Scientist: A glutamate on a strand of this bacterial thioesterase faces the CDR2 loop of a designed nanobody. Here are the two chains.

Target: MFNSKVTIKSLNKLRNNMVGHVGIEFLEVSEGFIKASMPVDERTTQPFGLLHGGASVVLAETLCSVGALLHIDQEDQVAVGQEINANHIKSVKNGLVYGEAKAIHMGKKTHVWETRIVDEENQLICISRMTVAIITKKK

Starting nanobody: QVQLVESGGGLVQPRGSLRLSCAASGFTGIPDAMSWYRQAPGKEREMVSTISGSGSYTNYSDSVKGRFTISRDNAKNTVYLHMNSLKPEDTAVYYCNARYGRDTPWGQGTQVTVSS

This is the structural model for those sequences.
């Protein structure tokens, strides 16, 4: 059940944490879809000056976790990351990268989301899949 | 029908300054990012500067760092390029580009000429 009242402005208030520290900015959200950008700079690069693969995973984790959260009954449920995998395809040394996460499966107990991350030329740099556990809160 | 319109180009002396503007219209919301590119005669188009949708991230090519500043006015949906300490090698047509979903519309360009 997608929360259609969520706005990009409200999502971007969630950045007083790691999300904001690495410069992630939400750009679009809709049913089964969420998009954000992340800079490639000193916050997100590895020692040789390329985008750290772990930073891409932070972007993917963030998109999938928020995406799942927006599709559950938040009064009664929470979304918790269970597993994430990623294949890093292309290096990036500067600019912005863009992640788009799409729901593959939204079940009662699990979600599966896929994230594609591209550079400014729309070249694929990372493909990721995440399983999100949907846990019922205790009453 | 999204449109980008550049303005502010012209002839300027070396070490002079100019401000370019890129007015965006027809967008539903704020573009993901907006950029300035330039193309000098006989050369490939190159990135000059990029600003993110919120303005929280800016990036500059090495050739313009410290001299150029990108900024935005979200109320006017306009992006600016403040060019200081201009050099003859900055002579080019300057293009505004926006990333709007998978669309990357371009403006028609504005000429900047730096000569004595």

Numbering runs sequentially along each chain, not by an antibody scheme. How do the two meet?

Colleague: The structures and outcomes here all come from a prediction model, so real binding may differ. That glutamate is the target's Glu25, hydrogen-bonded to the binder's Ser54. Also in CDR2, Tyr57 lies against the target's Pro39, Gly95 and Leu96. In CDR1, Asp32 pairs with the target's Lys35, and in CDR3, Arg99 reaches the target's Tyr98, Glu120 and Asn122. Each step mutates the binder and is compared with the reference, the best design so far.

Scientist: What does Tyr57Arg do?

Colleague: It ranks far worse than the start. Tyr57 rests on the target's Pro39, Gly95 and Leu96 and hydrogen-bonds to the Gly95 backbone. With arginine, the model finds no reliable way to place the binder. A flexible, charged chain is probably a poor substitute for a flat ring on this largely nonpolar patch.

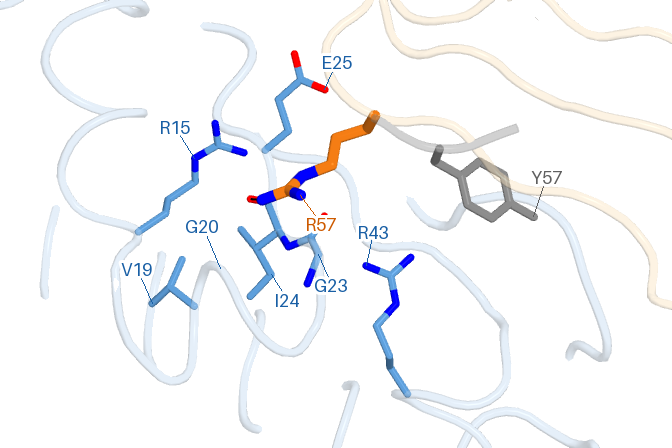
Tyr57Arg near the target's Arg15, Glu25 and Arg43, with the old side chain gray, the new one orange and target residues blue. In every panel, a dashed line is a polar contact in that particular model; the discussion ignores those that don't recur across predictions.

Scientist: And Asn59Asp, on the same loop?

Colleague: Predicted binding is much weaker. Asn59 only grazes the target's Asn94 and Gly95, yet the aspartate variant has no dependable binding position. The mutation keeps the shape and adds a negative charge, which may be unwelcome there, but such light contact doesn't explain so large a loss.

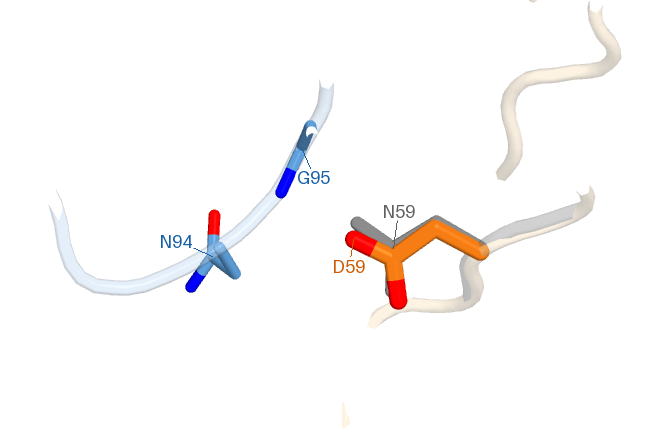
Asn59Asp laid onto the earlier design's pose, beside the target's Asn94 and Gly95.

Scientist: How does Ser54Met fare?

Colleague: It is predicted to bind far better and becomes the reference. Serine hydrogen-bonds to the target's Glu25 through both backbone and side chain. Methionine keeps the backbone bond and trades the other for packing against Glu25 and Asn12, on a target helix. Its neighbours gain too: the binder's Gly53 and Gly55 form backbone hydrogen bonds to Glu25, and Ser52 settles against the target's Leu96. The longer side chain seems to help seat the whole loop.

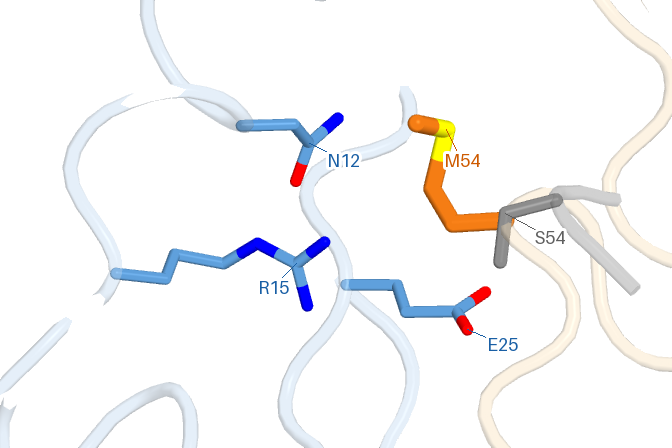
Ser54Met with the target's Asn12, Arg15 and Glu25.

Scientist: What about Arg99Phe, in CDR3?

Colleague: Predicted affinity is much lower. Arg99 leans on the target's Tyr98 and hydrogen-bonds to Asn122 and the backbone of Glu120. A phenylalanine side chain cannot donate those bonds, which may be why no convincing complex emerges.

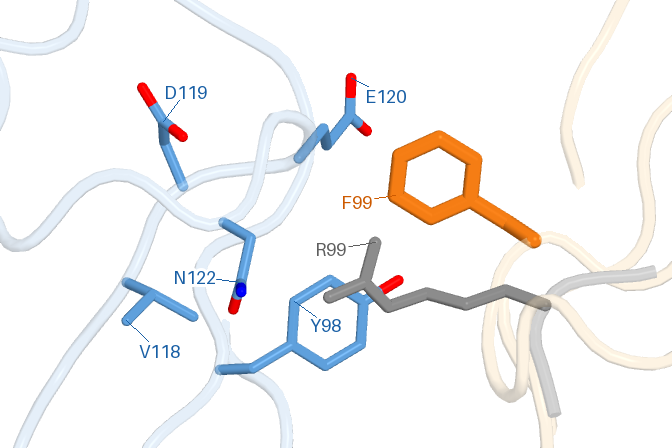
Arg99Phe with the target's Tyr98, Glu120 and Asn122.

Scientist: Where does Gly53Leu come out?

Colleague: It ranks better, so the reference now carries Leu53 and Met54. Glycine offers a backbone hydrogen bond to the target's Glu25. Leucine preserves it and adds a side chain that meets the target's Leu27. That nonpolar contact, gained without sacrificing the polar one, is the likely benefit.

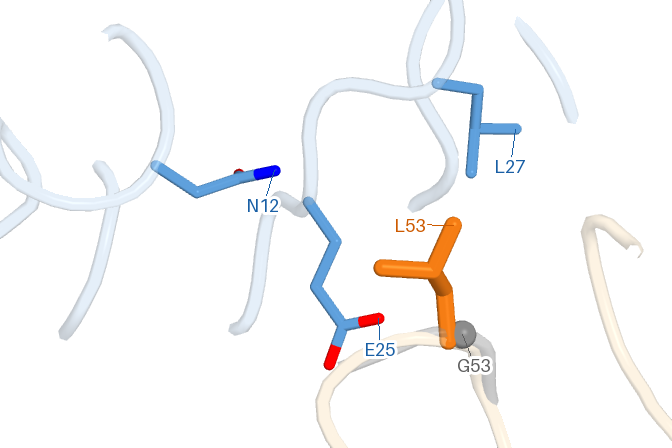
Gly53Leu with the target's Asn12, Glu25 and Leu27.

Scientist: There is another glycine close by. What happens with Gly55Ile?

Colleague: That variant is predicted to bind far worse, and the model cannot place it with confidence. Gly55 has only light contact with the target's Glu25. A bulky, branched residue may not fit, or the loop may need a backbone shape that glycine adopts easily. The contacts don't settle which.

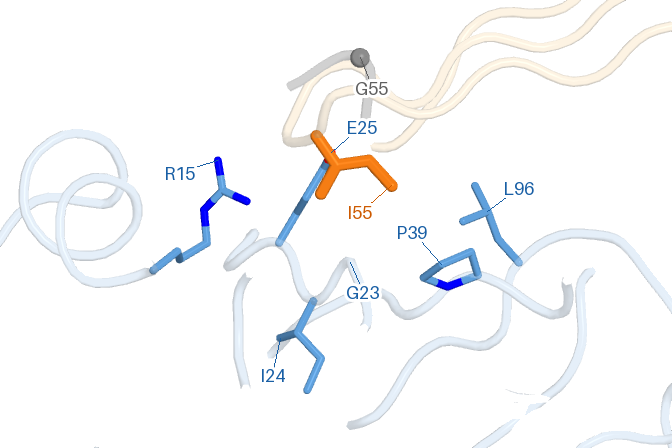
Gly55Ile laid onto the earlier design's pose, near the target's Arg15, Glu25 and Pro39.

Scientist: And Tyr57Leu?

Colleague: It ranks far worse, again with no trustworthy placement. Leucine is nonpolar, but it lacks the broad ring that covers the target's Pro39, Gly95 and Leu96, and the hydroxyl that can bond to the Gly95 backbone. Taken with the arginine result, this suggests the patch suits tyrosine's shape and polar tip, and hydrophobicity alone is not enough.

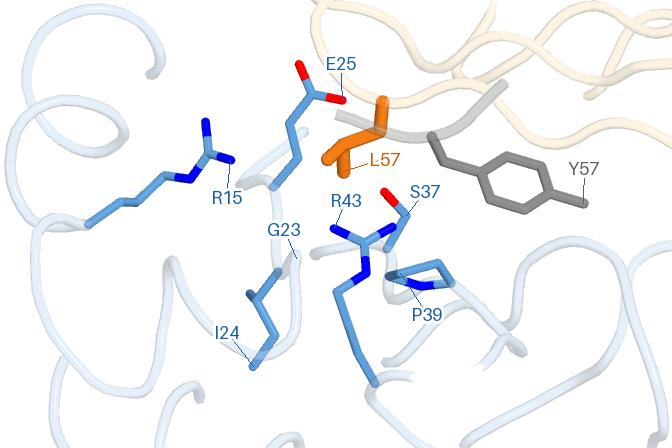
Tyr57Leu with the target's Glu25, Pro39 and Arg43.

Scientist: What is the effect of Arg102Tyr?

Colleague: Predicted binding is essentially unchanged, and the reference keeps arginine. Either side chain rests against the target's Asn122. That contact appears to need neither a charge nor a ring in particular.

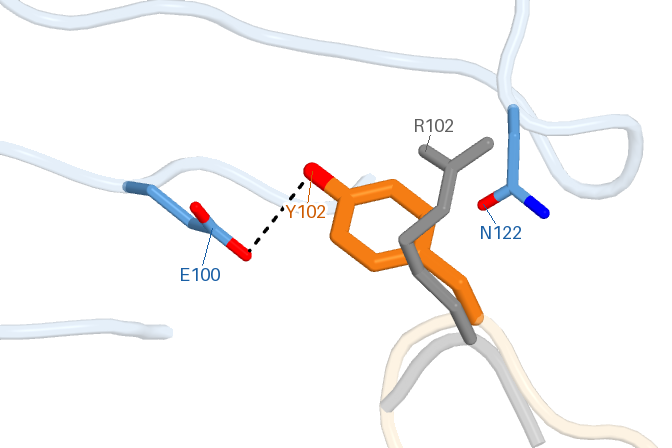
Arg102Tyr with the target's Glu100 and Asn122.

Scientist: How does Arg99Phe do now that Leu53 is present?

Colleague: It still ranks far worse. This time there is an interface to inspect: the ring touches the target's Tyr98 and Glu120, but arginine's hydrogen bonds to Glu120 and Asn122 are gone. The binder's Asp32 also loses its salt bridge to Lys35, and Tyr57 its bond to Gly95. Packing apparently cannot replace what arginine's polar end provides, and the disturbance extends to the other loops.

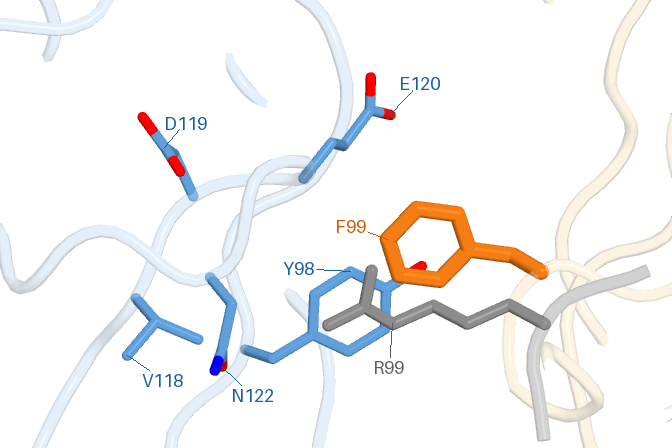
Arg99Phe in the Leu53 design, with the target's Tyr98, Glu120 and Asn122.

Scientist: Turning to CDR1, what about Asp32Leu?

Colleague: Predicted affinity is lower. Aspartate touches the target's Leu27 and forms a salt bridge with Lys35. Leucine keeps only the Leu27 contact, so it seems to give up the charge pair for nothing in return.

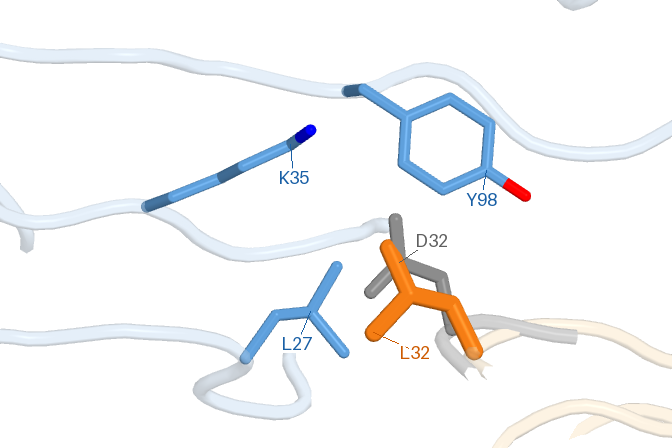
Asp32Leu with the target's Leu27, Lys35 and Tyr98.

Scientist: And Asp32Phe?

Colleague: It ranks about level with the reference, so aspartate stays. The salt bridge goes again, but the ring reaches beyond the target's Leu27 to Lys35 and Tyr98. Lysine has a long hydrocarbon stem that a ring can lie against, and the wider packing plausibly offsets the lost charge pair.

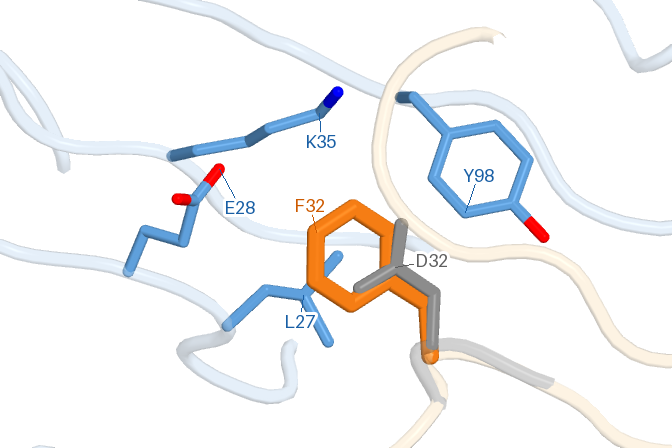
Asp32Phe with the target's Leu27, Glu28, Lys35 and Tyr98.

Scientist: What does Arg99Tyr give?

Colleague: Much weaker predicted binding. Tyrosine keeps the contact with the target's Tyr98, but despite its hydroxyl it reproduces neither the bond to the Glu120 backbone nor the one to Asn122. Both aromatic replacements suggest that arginine's reach and hydrogen-bond donors matter here.

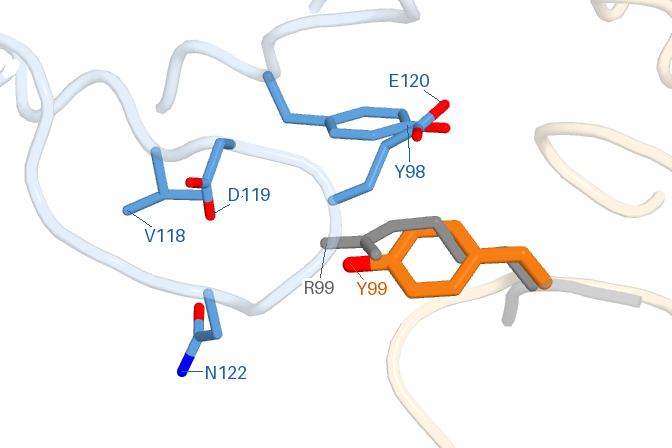
Arg99Tyr with the target's Tyr98, Glu120 and Asn122.

Scientist: How about Asp32Lys?

Colleague: It is predicted to bind far worse. The salt bridge disappears, and the new lysine hardly reaches the target's Leu27. Repulsion from the target's Lys35 is a likely cause. The interface also shifts: the binder's Arg99 gains a salt bridge to Glu120 and its Tyr100 meets that same target residue, but Arg99 loses Tyr98 and the Glu120 backbone bond, and Tyr57 loses its bond to Gly95. A new salt bridge can thus appear in a design that ranks much lower overall.

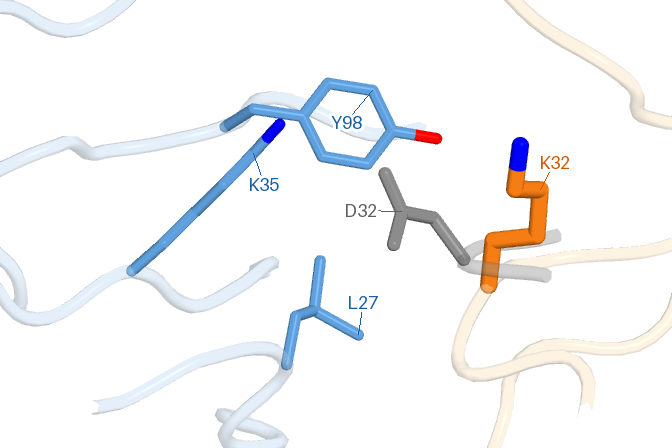
Asp32Lys with the target's Leu27, Lys35 and Tyr98.

Scientist: Back in CDR2, what does Ser52Thr do?

Colleague: It ranks worse. Like serine, threonine hydrogen-bonds to the target's Glu25 and touches Leu96. The losses lie further along the loop, where the binder's Ser56 gives up a backbone bond to the target's Arg43, and Tyr57 loses both its packing and its bond with Gly95. The extra methyl group probably nudges the loop out of position.

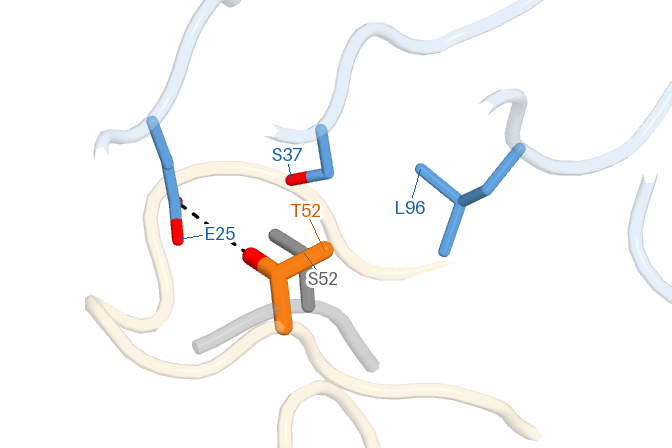
Ser52Thr with the target's Glu25, Ser37 and Leu96.

Scientist: And Ser52Tyr?

Colleague: Predicted affinity is far lower, with no credible bound arrangement. Serine fits against the target's Glu25 and Leu96, and a ring would need much more room. Since even threonine ranks worse, tight space is a reasonable explanation for both.

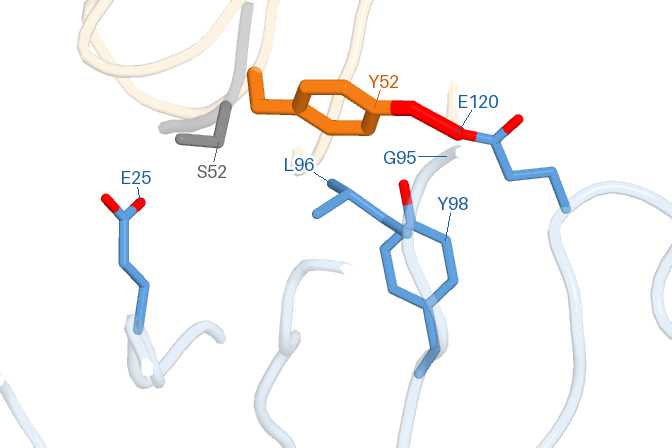
Ser52Tyr with the target's Glu25, Gly95, Leu96 and Tyr98.

Scientist: What happens with Asp32Trp?

Colleague: Predicted binding is stronger, and this becomes the reference. Tryptophan gives up the salt bridge and spreads over the target's Leu27, Lys35 and Tyr98. Phenylalanine reaches the same residues and only breaks even, so the larger ring system may cover them more fully. The binder's Tyr57 loses its bond to Gly95 here too, so that bond is not essential for a better ranking.

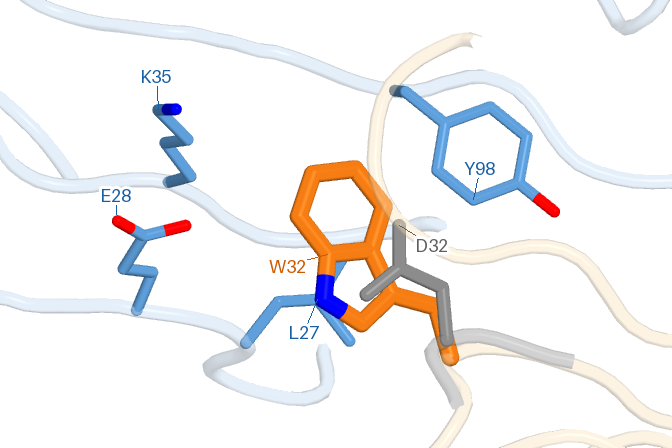
Asp32Trp with the target's Leu27, Glu28, Lys35 and Tyr98.

Scientist: Which design is best overall?

Colleague: The one carrying Ser54Met, Gly53Leu and Asp32Trp. It is predicted to bind far better than the start, and the model is confident about its interface.

Final nanobody: QVQLVESGGGLVQPRGSLRLSCAASGFTGIPWAMSWYRQAPGKEREMVSTISLMGSYTNYSDSVKGRFTISRDNAKNTVYLHMNSLKPEDTAVYYCNARYGRDTPWGQGTQVTVSS

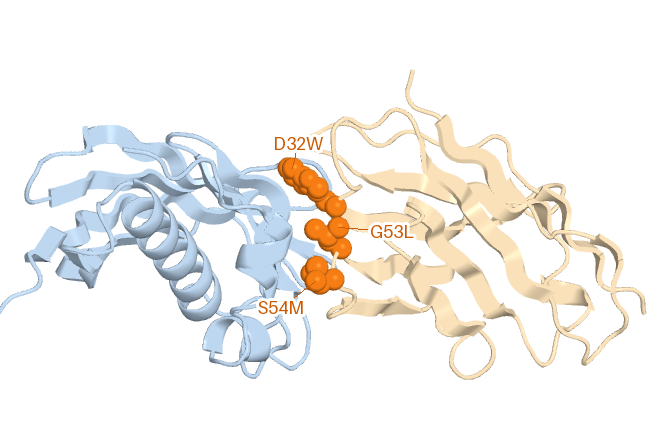
The whole final complex, with the target pale blue, the binder pale orange and the side chains that differ from the start as orange spheres.

Scientist: So what does this target want from a binder?

Colleague: The predictions favor a CDR2 loop that holds the target's Glu25 with hydrogen bonds, from the backbone of binder residues 53 to 56 and the side chains of Ser52 and Ser56. Nonpolar side chains add packing around it: leucine at 53 against the target's Leu27, and methionine at 54 against Asn12, Arg15 and Glu25. Binder positions 52 and 55 do best staying small, as serine and glycine, and 57 as a tyrosine over the target's Pro39, Gly95 and Leu96.

In the other loops, they favor tryptophan at binder position 32, across the target's Leu27, Lys35 and Tyr98, and arginine at 99, bonded to Glu120 and Asn122. Position 102 accepts arginine or tyrosine. They disfavor added bulk at 52 or 55, arginine or leucine at 57, aspartate at 59, and phenylalanine or tyrosine at 99. At 32, they argue against a positive charge, and against giving up the salt bridge without broad packing to replace it.